Replacements in a nanobody against a Bacteroidota nucleotidyltransferase

The target is a nucleotidyltransferase from Bacteroidota, possibly a single domain of it.

Target sequence: MQEILENKKEVLKVICKTLKVQRLYAFGSVVTEKFGEDSDIDFLFSFADNLTVEEYTNNYFSLQYRLREVFNREIDLITERTLSNPYFIDSINETKELIYEA

Starting nanobody, numbered sequentially along the chain: QVQLQESGGGLVQPGGSLRLSCAASGSISSRDFRGWYRQVPGKERELVATIMPDGEKAFADSARGRFTISRGNAKNTVYLQMNNLKPEDTAVYYCWSFNVNVSYEPTWGQGTQVTVSS

Predicted starting complex, target first:
Amino acid sequence: MQEILENKKEVLKVICKTLKVQRLYAFGSVVTEKFGEDSDIDFLFSFADNLTVEEYTNNYFSLQYRLREVFNREIDLITERTLSNPYFIDSINETKELIYEA
Amino acid sequence: QVQLQESGGGLVQPGGSLRLSCAASGSISSRDFRGWYRQVPGKERELVATIMPDGEKAFADSARGRFTISRGNAKNTVYLQMNNLKPEDTAVYYCWSFNVNVSYEPTWGQGTQVTVSS
């Protein structure tokens, strides 16, 4: 796990619990040696079941906003169930690192 | 600045369908949250459907299974396909747009009336 992720692990747990995140993974450059000062951070995630449309929408926005604050850089969020390209899925599964699981 | 214009509202019989369009002008991004609220006179606005930056969609229970939301190919237009319409779907429908990197406040359209009546 990259030091930038490990250093924020406790704040990420609080954010995820507060926003009803079920799972959060990091993937892409942040889990590789190519990660640099200007790199975006890619996260794959899911929410707990039974969120209302308002909760889902607000919590998605809040997650993106809070992660951007924590890491001071652009954040790309991808929901687990929007993945449909099998080559992209395989790439993510080979490199992803678990950050939080409820 | 983003400006939004709804279209496609009108009068329809119960069980019918309508497709609402929300055209955006100005700086619009694939990273925008887009969605639809509706308002019945005398009631608070109800969030009906949202499409998230990654393409994930969320729906109110009243809309789930009957409505779909999609982005157009150019990302400037969002559609709400409403099927099996019921009298309780009668409302003014507002589209909205939000970009977390630009503002904390959404942009709203002017609204389009949908009336479901025999």
């Amino acid at each position: 796990m990259q030091e930038i992720l490990e250093n924020k692990k406790e704040v990420l747990k609080v954010i995820c619990k507060t926003l009803k995140v079920q799972r959060l993974y990091a993937f892409g450059s942040v889990v590789t040696e190519k990660f640099g000062e200007d790199s975006d951070i890619d996260f794959l995630f899911s929410f707990a079941d039974n969120l209302t449309v308002e909760e889902y929408t607000n919590n998605y926005f809040s997650l993106q906003y809070r992660l951007r604050e924590v890491f001071n850089r652009e954040i790309d969020l991808i929901t687990e169930r929007t993945l449909s390209n099998p080559y992209f899925i395989d790439s993510i599964n080979e490199t992803k690192e678990l950050i939080y699981e409820a | 600045q983003v400006q939004l214009q709804e279209s496609g509202g009108g009068l329809v019989q119960p069980g019918g369908s309508l497709r609402l369009s929300c055209a955006a002008s100005g700086s619009i991004s694939s990273r925008d949250f887009r969605g639809w609220y509706r308002q019945v006179p005398g009631k608070e606005r109800e969030l009906v459907a949202t499409i998230m930056p990654d393409g994930e969609k969320a729906f109110a229970d009243s809309a789930r299974g009957r409505f779909t939301i999609s982005r157009g190919n150019a990302k400037n237009t969002v559609y709400l396909q409403m099927n099996n319409l019921k009298p309780e779907d009668t409302a003014v429908y507002y589209c909205w747009s939000f970009n977390v990197n630009v503002s904390y406040e959404p942009t709203w359209g002017q609204g389009t009336q949908v009336t479901v009546s025999s």

All structures and outcomes here come from computational prediction, and none has been checked by experiment.

Q: With the starting nanobody as the parent, meaning the best design so far, what does A58L in CDR2 do?

A: It is predicted to weaken binding greatly. The binder's A58 rests against target V53 and Y56, whereas with leucine the complex cannot be modelled reliably. There is probably too little room for the larger side chain, and alanine stays.

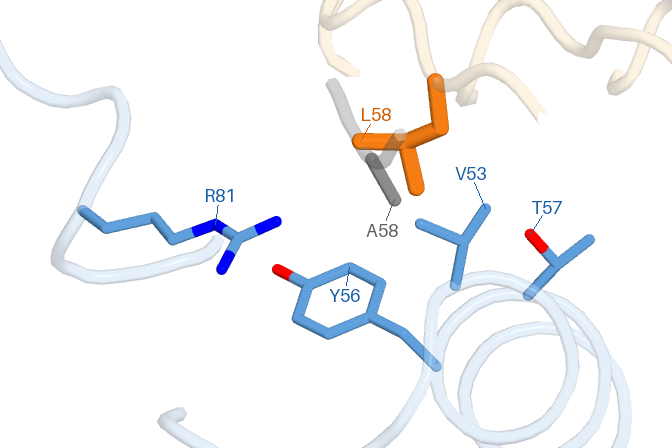
A58L is shown near target V53, Y56, T57 and R81, with the old side chain gray, the new one orange and target residues blue. Here and below, any dashes link polar atoms that lie close in one sampled model; a bond that most other predictions lack is treated as absent in the text.

Q: What happens with N101S in CDR3?

A: This design scores above the parent and takes its place. Serine keeps asparagine's hydrogen bonds to target R68 and E74 while giving up the packing against R68, and binder R31 gains packing against E74. A smaller polar group may fit more easily beside these charged residues.

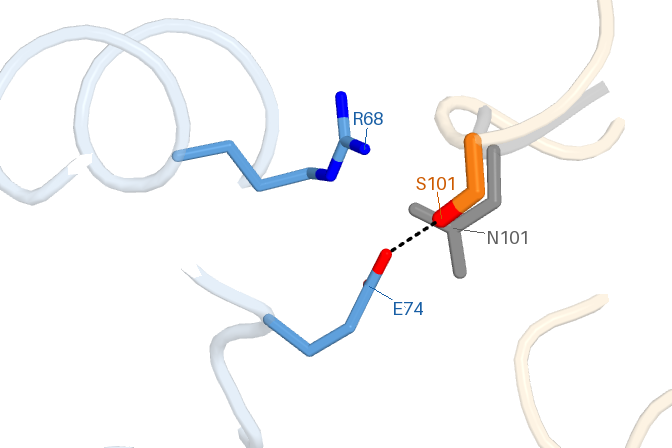
N101S is shown with target R68 and E74.

Q: With S101 in place, how does D54H in CDR2 fare?

A: It is far inferior by the score and is dropped. The binder's D54 hydrogen-bonds to target Y60, T79 and T82 and to the T79 backbone, and lies against Y60 and I78. Histidine retains only the I78 contact. Elsewhere, binder E56 gains a hydrogen bond to target T79, while binder R31 stops packing against E74. The likely cause is the loss of a network that a compact carboxylate can accept and a ring cannot.

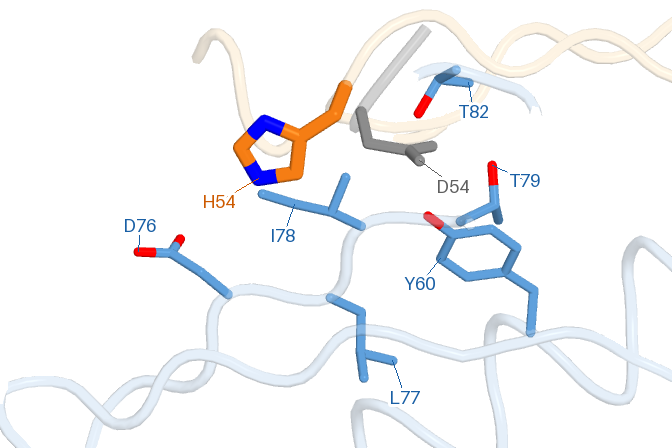
D54H is shown with target Y60, I78, T79 and T82.

Q: What is the effect of E56D, also in CDR2?

A: The modelled interaction gets stronger, making this design the parent. Glutamate forms a salt bridge with target R81, hydrogen-bonds to target Y56, and nestles against both of them, T79 and T82. Aspartate keeps all of this and adds a hydrogen bond to T79, and binder Y104 gains one to target Y65. The shorter chain seems to place the same charge more favorably.

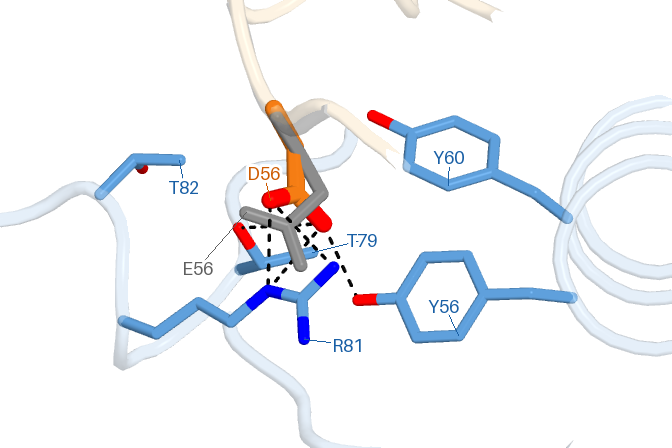
E56D is shown with target Y56, T79, R81 and T82.

Q: How does D54T compare with the parent carrying S101 and D56?

A: It is expected to be a much weaker binder, so aspartate remains. Of the original contacts, threonine keeps just the hydrogen bond to target Y60. Binder D56 now leans on Y60, and binder P53 no longer does. Both threonine and histidine lose the bonds to target T79 and T82, which suggests that being polar is not enough here.

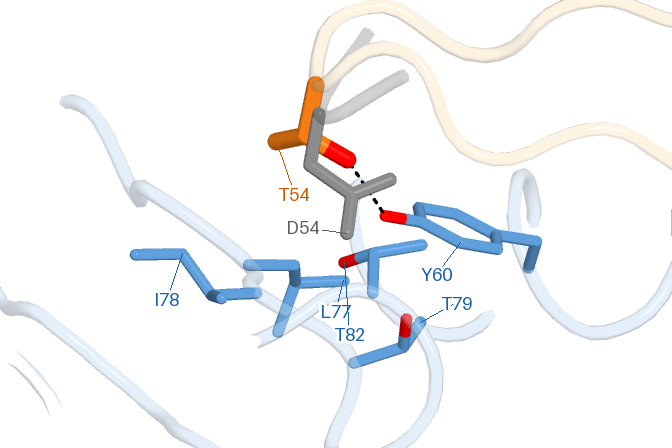
D54T is shown with target Y60, I78, T79 and T82.

Q: What comes of F33Y in CDR1?

A: The design scores about level with the parent, which is kept. Both rings sit against target Y60 and F61, and the tyrosine adds a hydrogen bond to target Q64. Binder V100 gains a backbone hydrogen bond to target R68 but leaves F61, and binder S101 loses its bond to R68. These gains and losses may cancel.

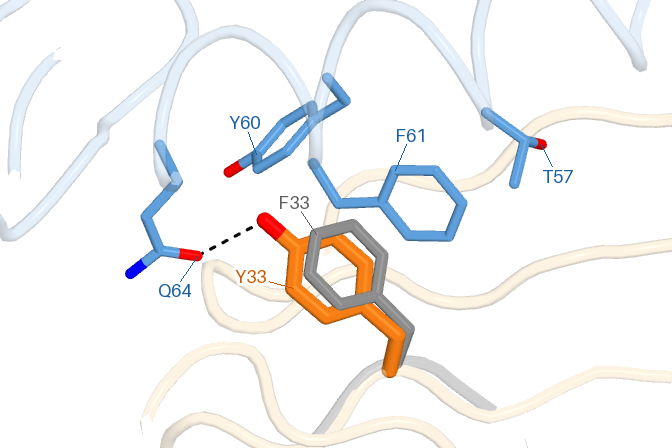
F33Y is shown with target Y60, F61 and Q64.

Q: What does Y104M in CDR3 do?

A: Predicted binding is essentially unchanged, and tyrosine stays. Methionine covers target F61 and Y65 as tyrosine does, but without the hydrogen bond to Y65. That bond apparently contributes little.

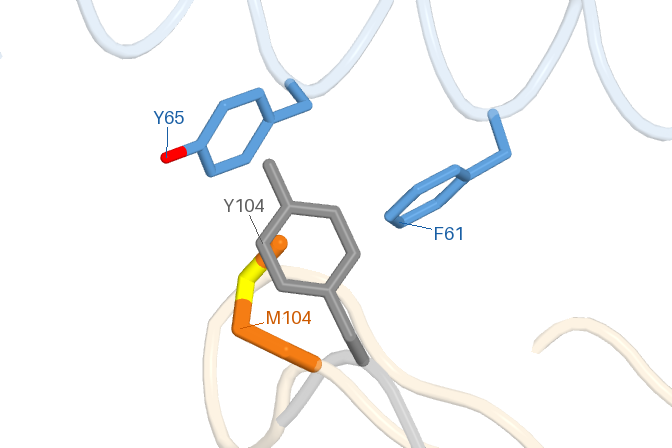
Y104M is shown with target F61 and Y65.

Q: How does F59I in CDR2 turn out?

A: It is neither superior nor inferior by the score, so the parent stands. Phenylalanine and isoleucine both only graze target V53, which probably leaves little to gain or lose.

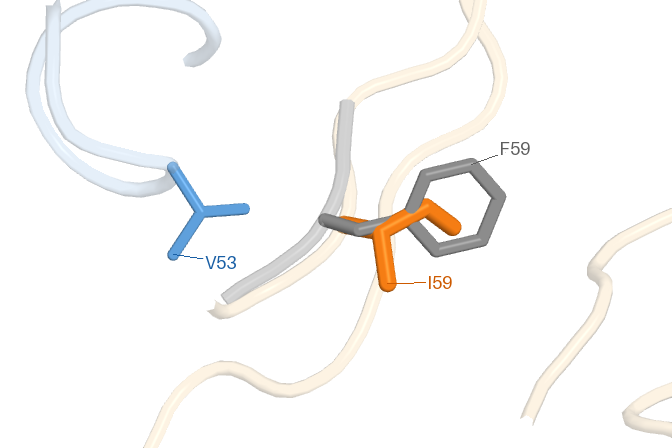
F59I is shown with target V53.

Q: What happens with Y104P in CDR3?

A: The modelled interaction stays about as strong, and proline is not adopted. The tyrosine's packing against target F61 and Y65 and its hydrogen bond to Y65 all disappear, and proline makes no lasting contact with the target. Even the packing at this position therefore seems dispensable.

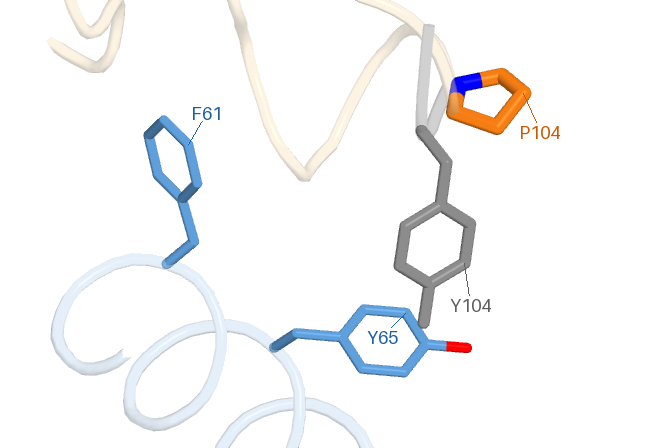
Y104P is shown with target F61 and Y65.

Q: What is the result of P53T in CDR2?

A: The design roughly ties with the parent, which keeps its proline. The binder's P53 lies against target Y60, while threonine just brushes Y60, Q64 and L77. Neither the proline ring nor its firmer contact appears essential.

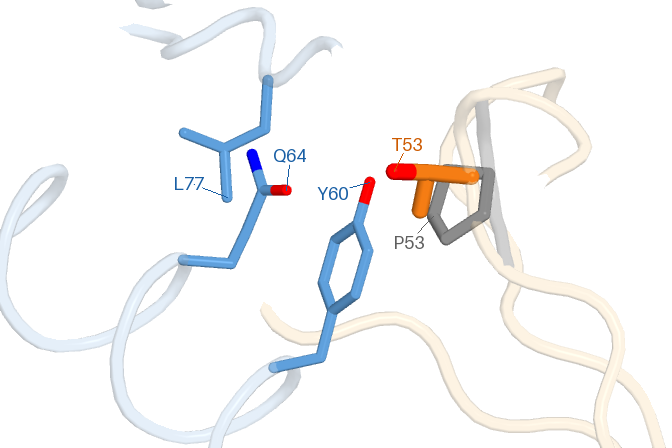
P53T is shown with target Y60, Q64 and L77.

Q: How does T50H in CDR2 fare?

A: It scores far below the parent and is discarded. The binder's T50 both packs against target T57 and hydrogen-bonds to it, whereas the histidine design has no dependable binding arrangement. A bulky ring plausibly cannot fit where the two threonines meet the target helix face to face.

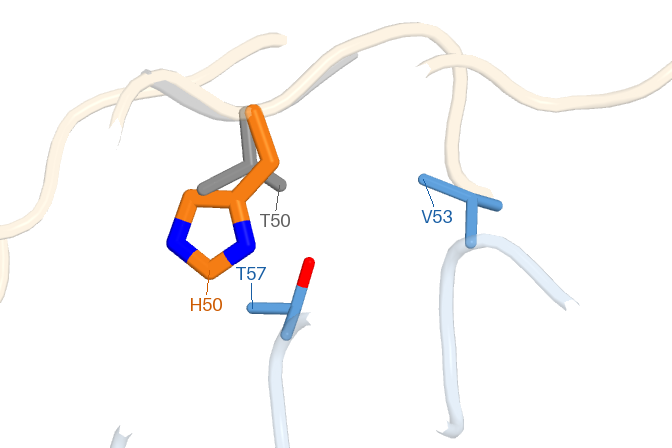
T50H, laid onto the parent's pose, is shown with target V53 and T57.

Q: What about Y104Q in CDR3?

A: No real change in binding is predicted, and the parent carries on. Glutamine makes only glancing contact with target Y65, in place of tyrosine's hydrogen bond and its packing on F61 and Y65. Together with methionine and proline, this points to a permissive position.

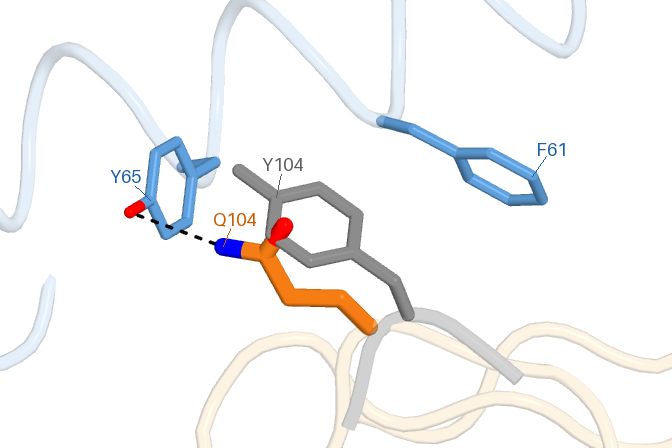
Y104Q is shown with target F61 and Y65.

Q: What does V100E in CDR3 do?

A: The modelled interaction gets much weaker, so valine stays. The binder's V100 sits against target F61 and Q64. Glutamate keeps F61, loses Q64 and forms a salt bridge with target R68, while binder R31 loses its salt bridge to target D40. Holding a charge against the nonpolar ring of F61 may cost more than the new ion pair returns.

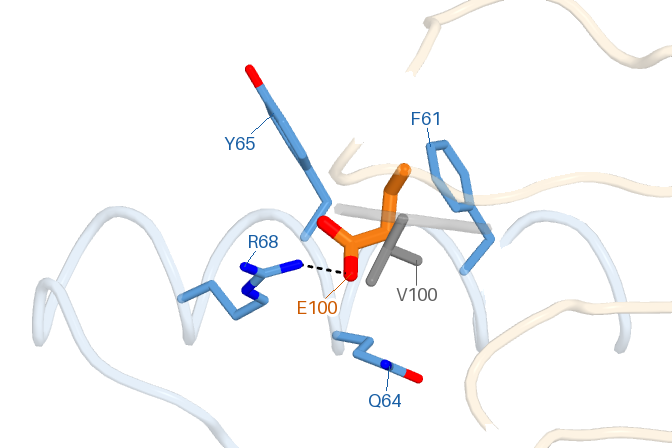
V100E is shown with target F61, Q64, Y65 and R68.

Q: What follows from K57Q in CDR2?

A: This design is expected to bind about as well as the parent and is not carried forward. The binder's residue 57 hydrogen-bonds to target R81 through its backbone in both cases, which probably makes the side chain unimportant. Binder Y104 also loses its hydrogen bond to target Y65, at no evident cost.

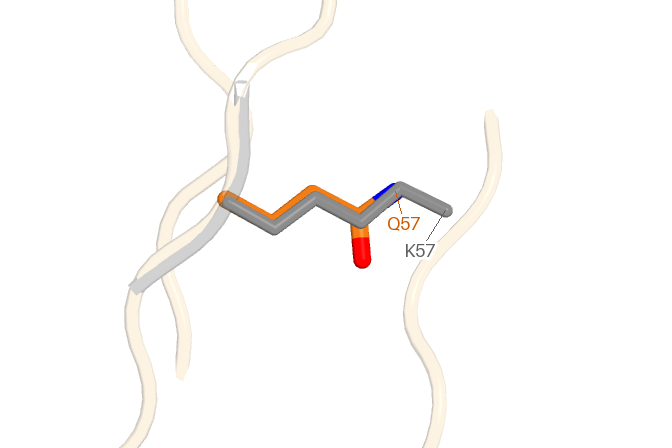
K57Q is shown with no target residue close enough to be drawn.

Q: How does V100M in CDR3 compare?

A: It scores on a par with the parent, and valine is retained. Methionine keeps the contacts with target F61 and Q64 and extends to Y65 and R68. Meanwhile binder R31 loses its salt bridges to target D40 and E74, along with its packing on E74. Since the D40 bridge also goes here, its loss alone is unlikely to explain the glutamate result, and a nonpolar side chain seems to be what suits position 100.

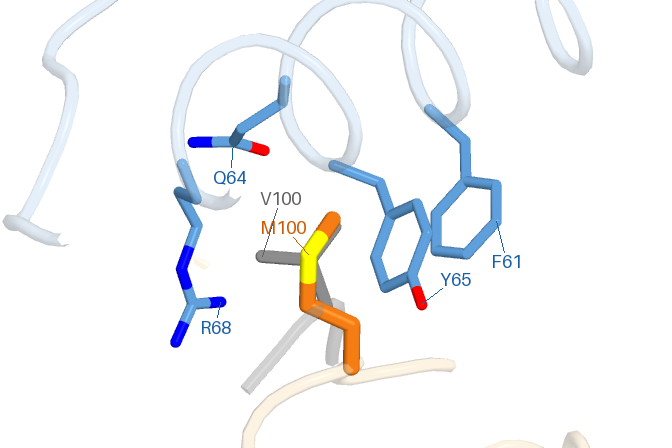
V100M is shown with target F61, Q64, Y65 and R68.

Q: What is the effect of F98L in CDR3?

A: It is predicted to strengthen binding, and the design becomes the parent. Phenylalanine and leucine both pack against target F61, so the contacts do not explain the gain. The smaller aliphatic side chain may simply fit that ring more comfortably.

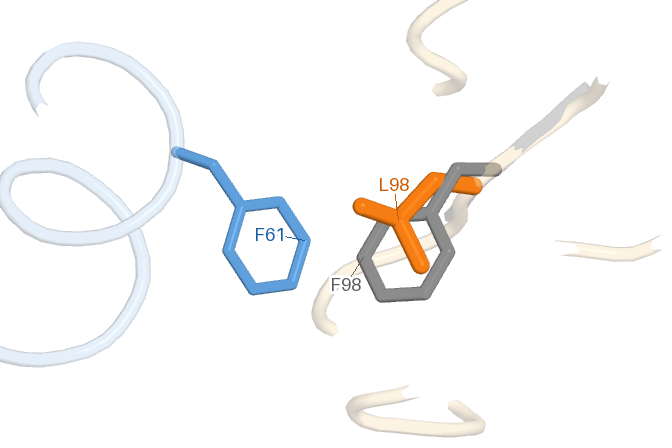
F98L is shown with target F61.

Q: With L98 in place, what does A58W in CDR2 do?

A: The design is far inferior by the score, and alanine remains. In this parent the binder's A58 rests on target Y56, and with tryptophan no trustworthy complex emerges. As with leucine, the likeliest reading is that a large side chain crowds the target helix.

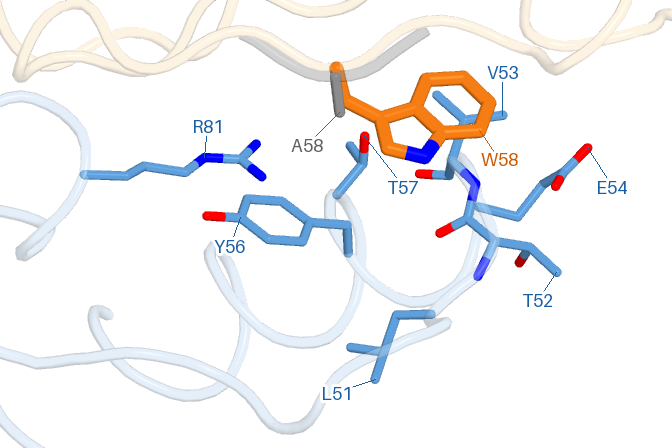
A58W, laid onto the parent's pose, is shown with target V53, Y56, T57 and R81.

The best design overall carries N101S, E56D and F98L. It scores far above the starting nanobody, and its interface is predicted with confidence.

Final sequence: QVQLQESGGGLVQPGGSLRLSCAASGSISSRDFRGWYRQVPGKERELVATIMPDGDKAFADSARGRFTISRGNAKNTVYLQMNNLKPEDTAVYYCWSLNVSVSYEPTWGQGTQVTVSS

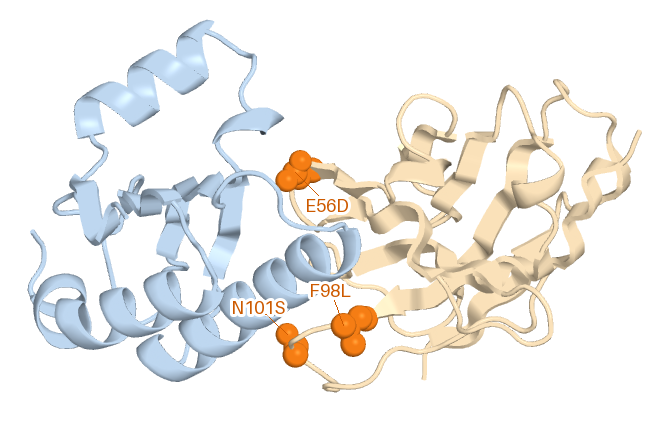
The final complex is shown with the target pale blue, the binder pale orange and the side chains that differ from the start as orange spheres.

For this target, the predictions favor short acidic side chains in CDR2: binder D54 to hydrogen-bond with target Y60, T79 and T82, and binder D56 to pair with target R81 and bond to Y56 and T79. They favor small residues against the target helix, with binder T50 on T57 and binder A58 on Y56. Around target F61 they favor nonpolar cover, from an aromatic ring at binder position 33, leucine at 98 and valine or methionine at 100, with a small polar S101 reaching target R68.

The binder's L47, M52 and W96 also pack against the helix, and its R31 pairs with target D40, E74 and D76, but these positions are never varied, so their needs are untested. Binder positions 53, 57, 59 and 104 tolerate the replacements tried. The predictions argue against bulk at 50 or 58, giving up the aspartate at 54, and a negative charge at 100, even one that gains a salt bridge.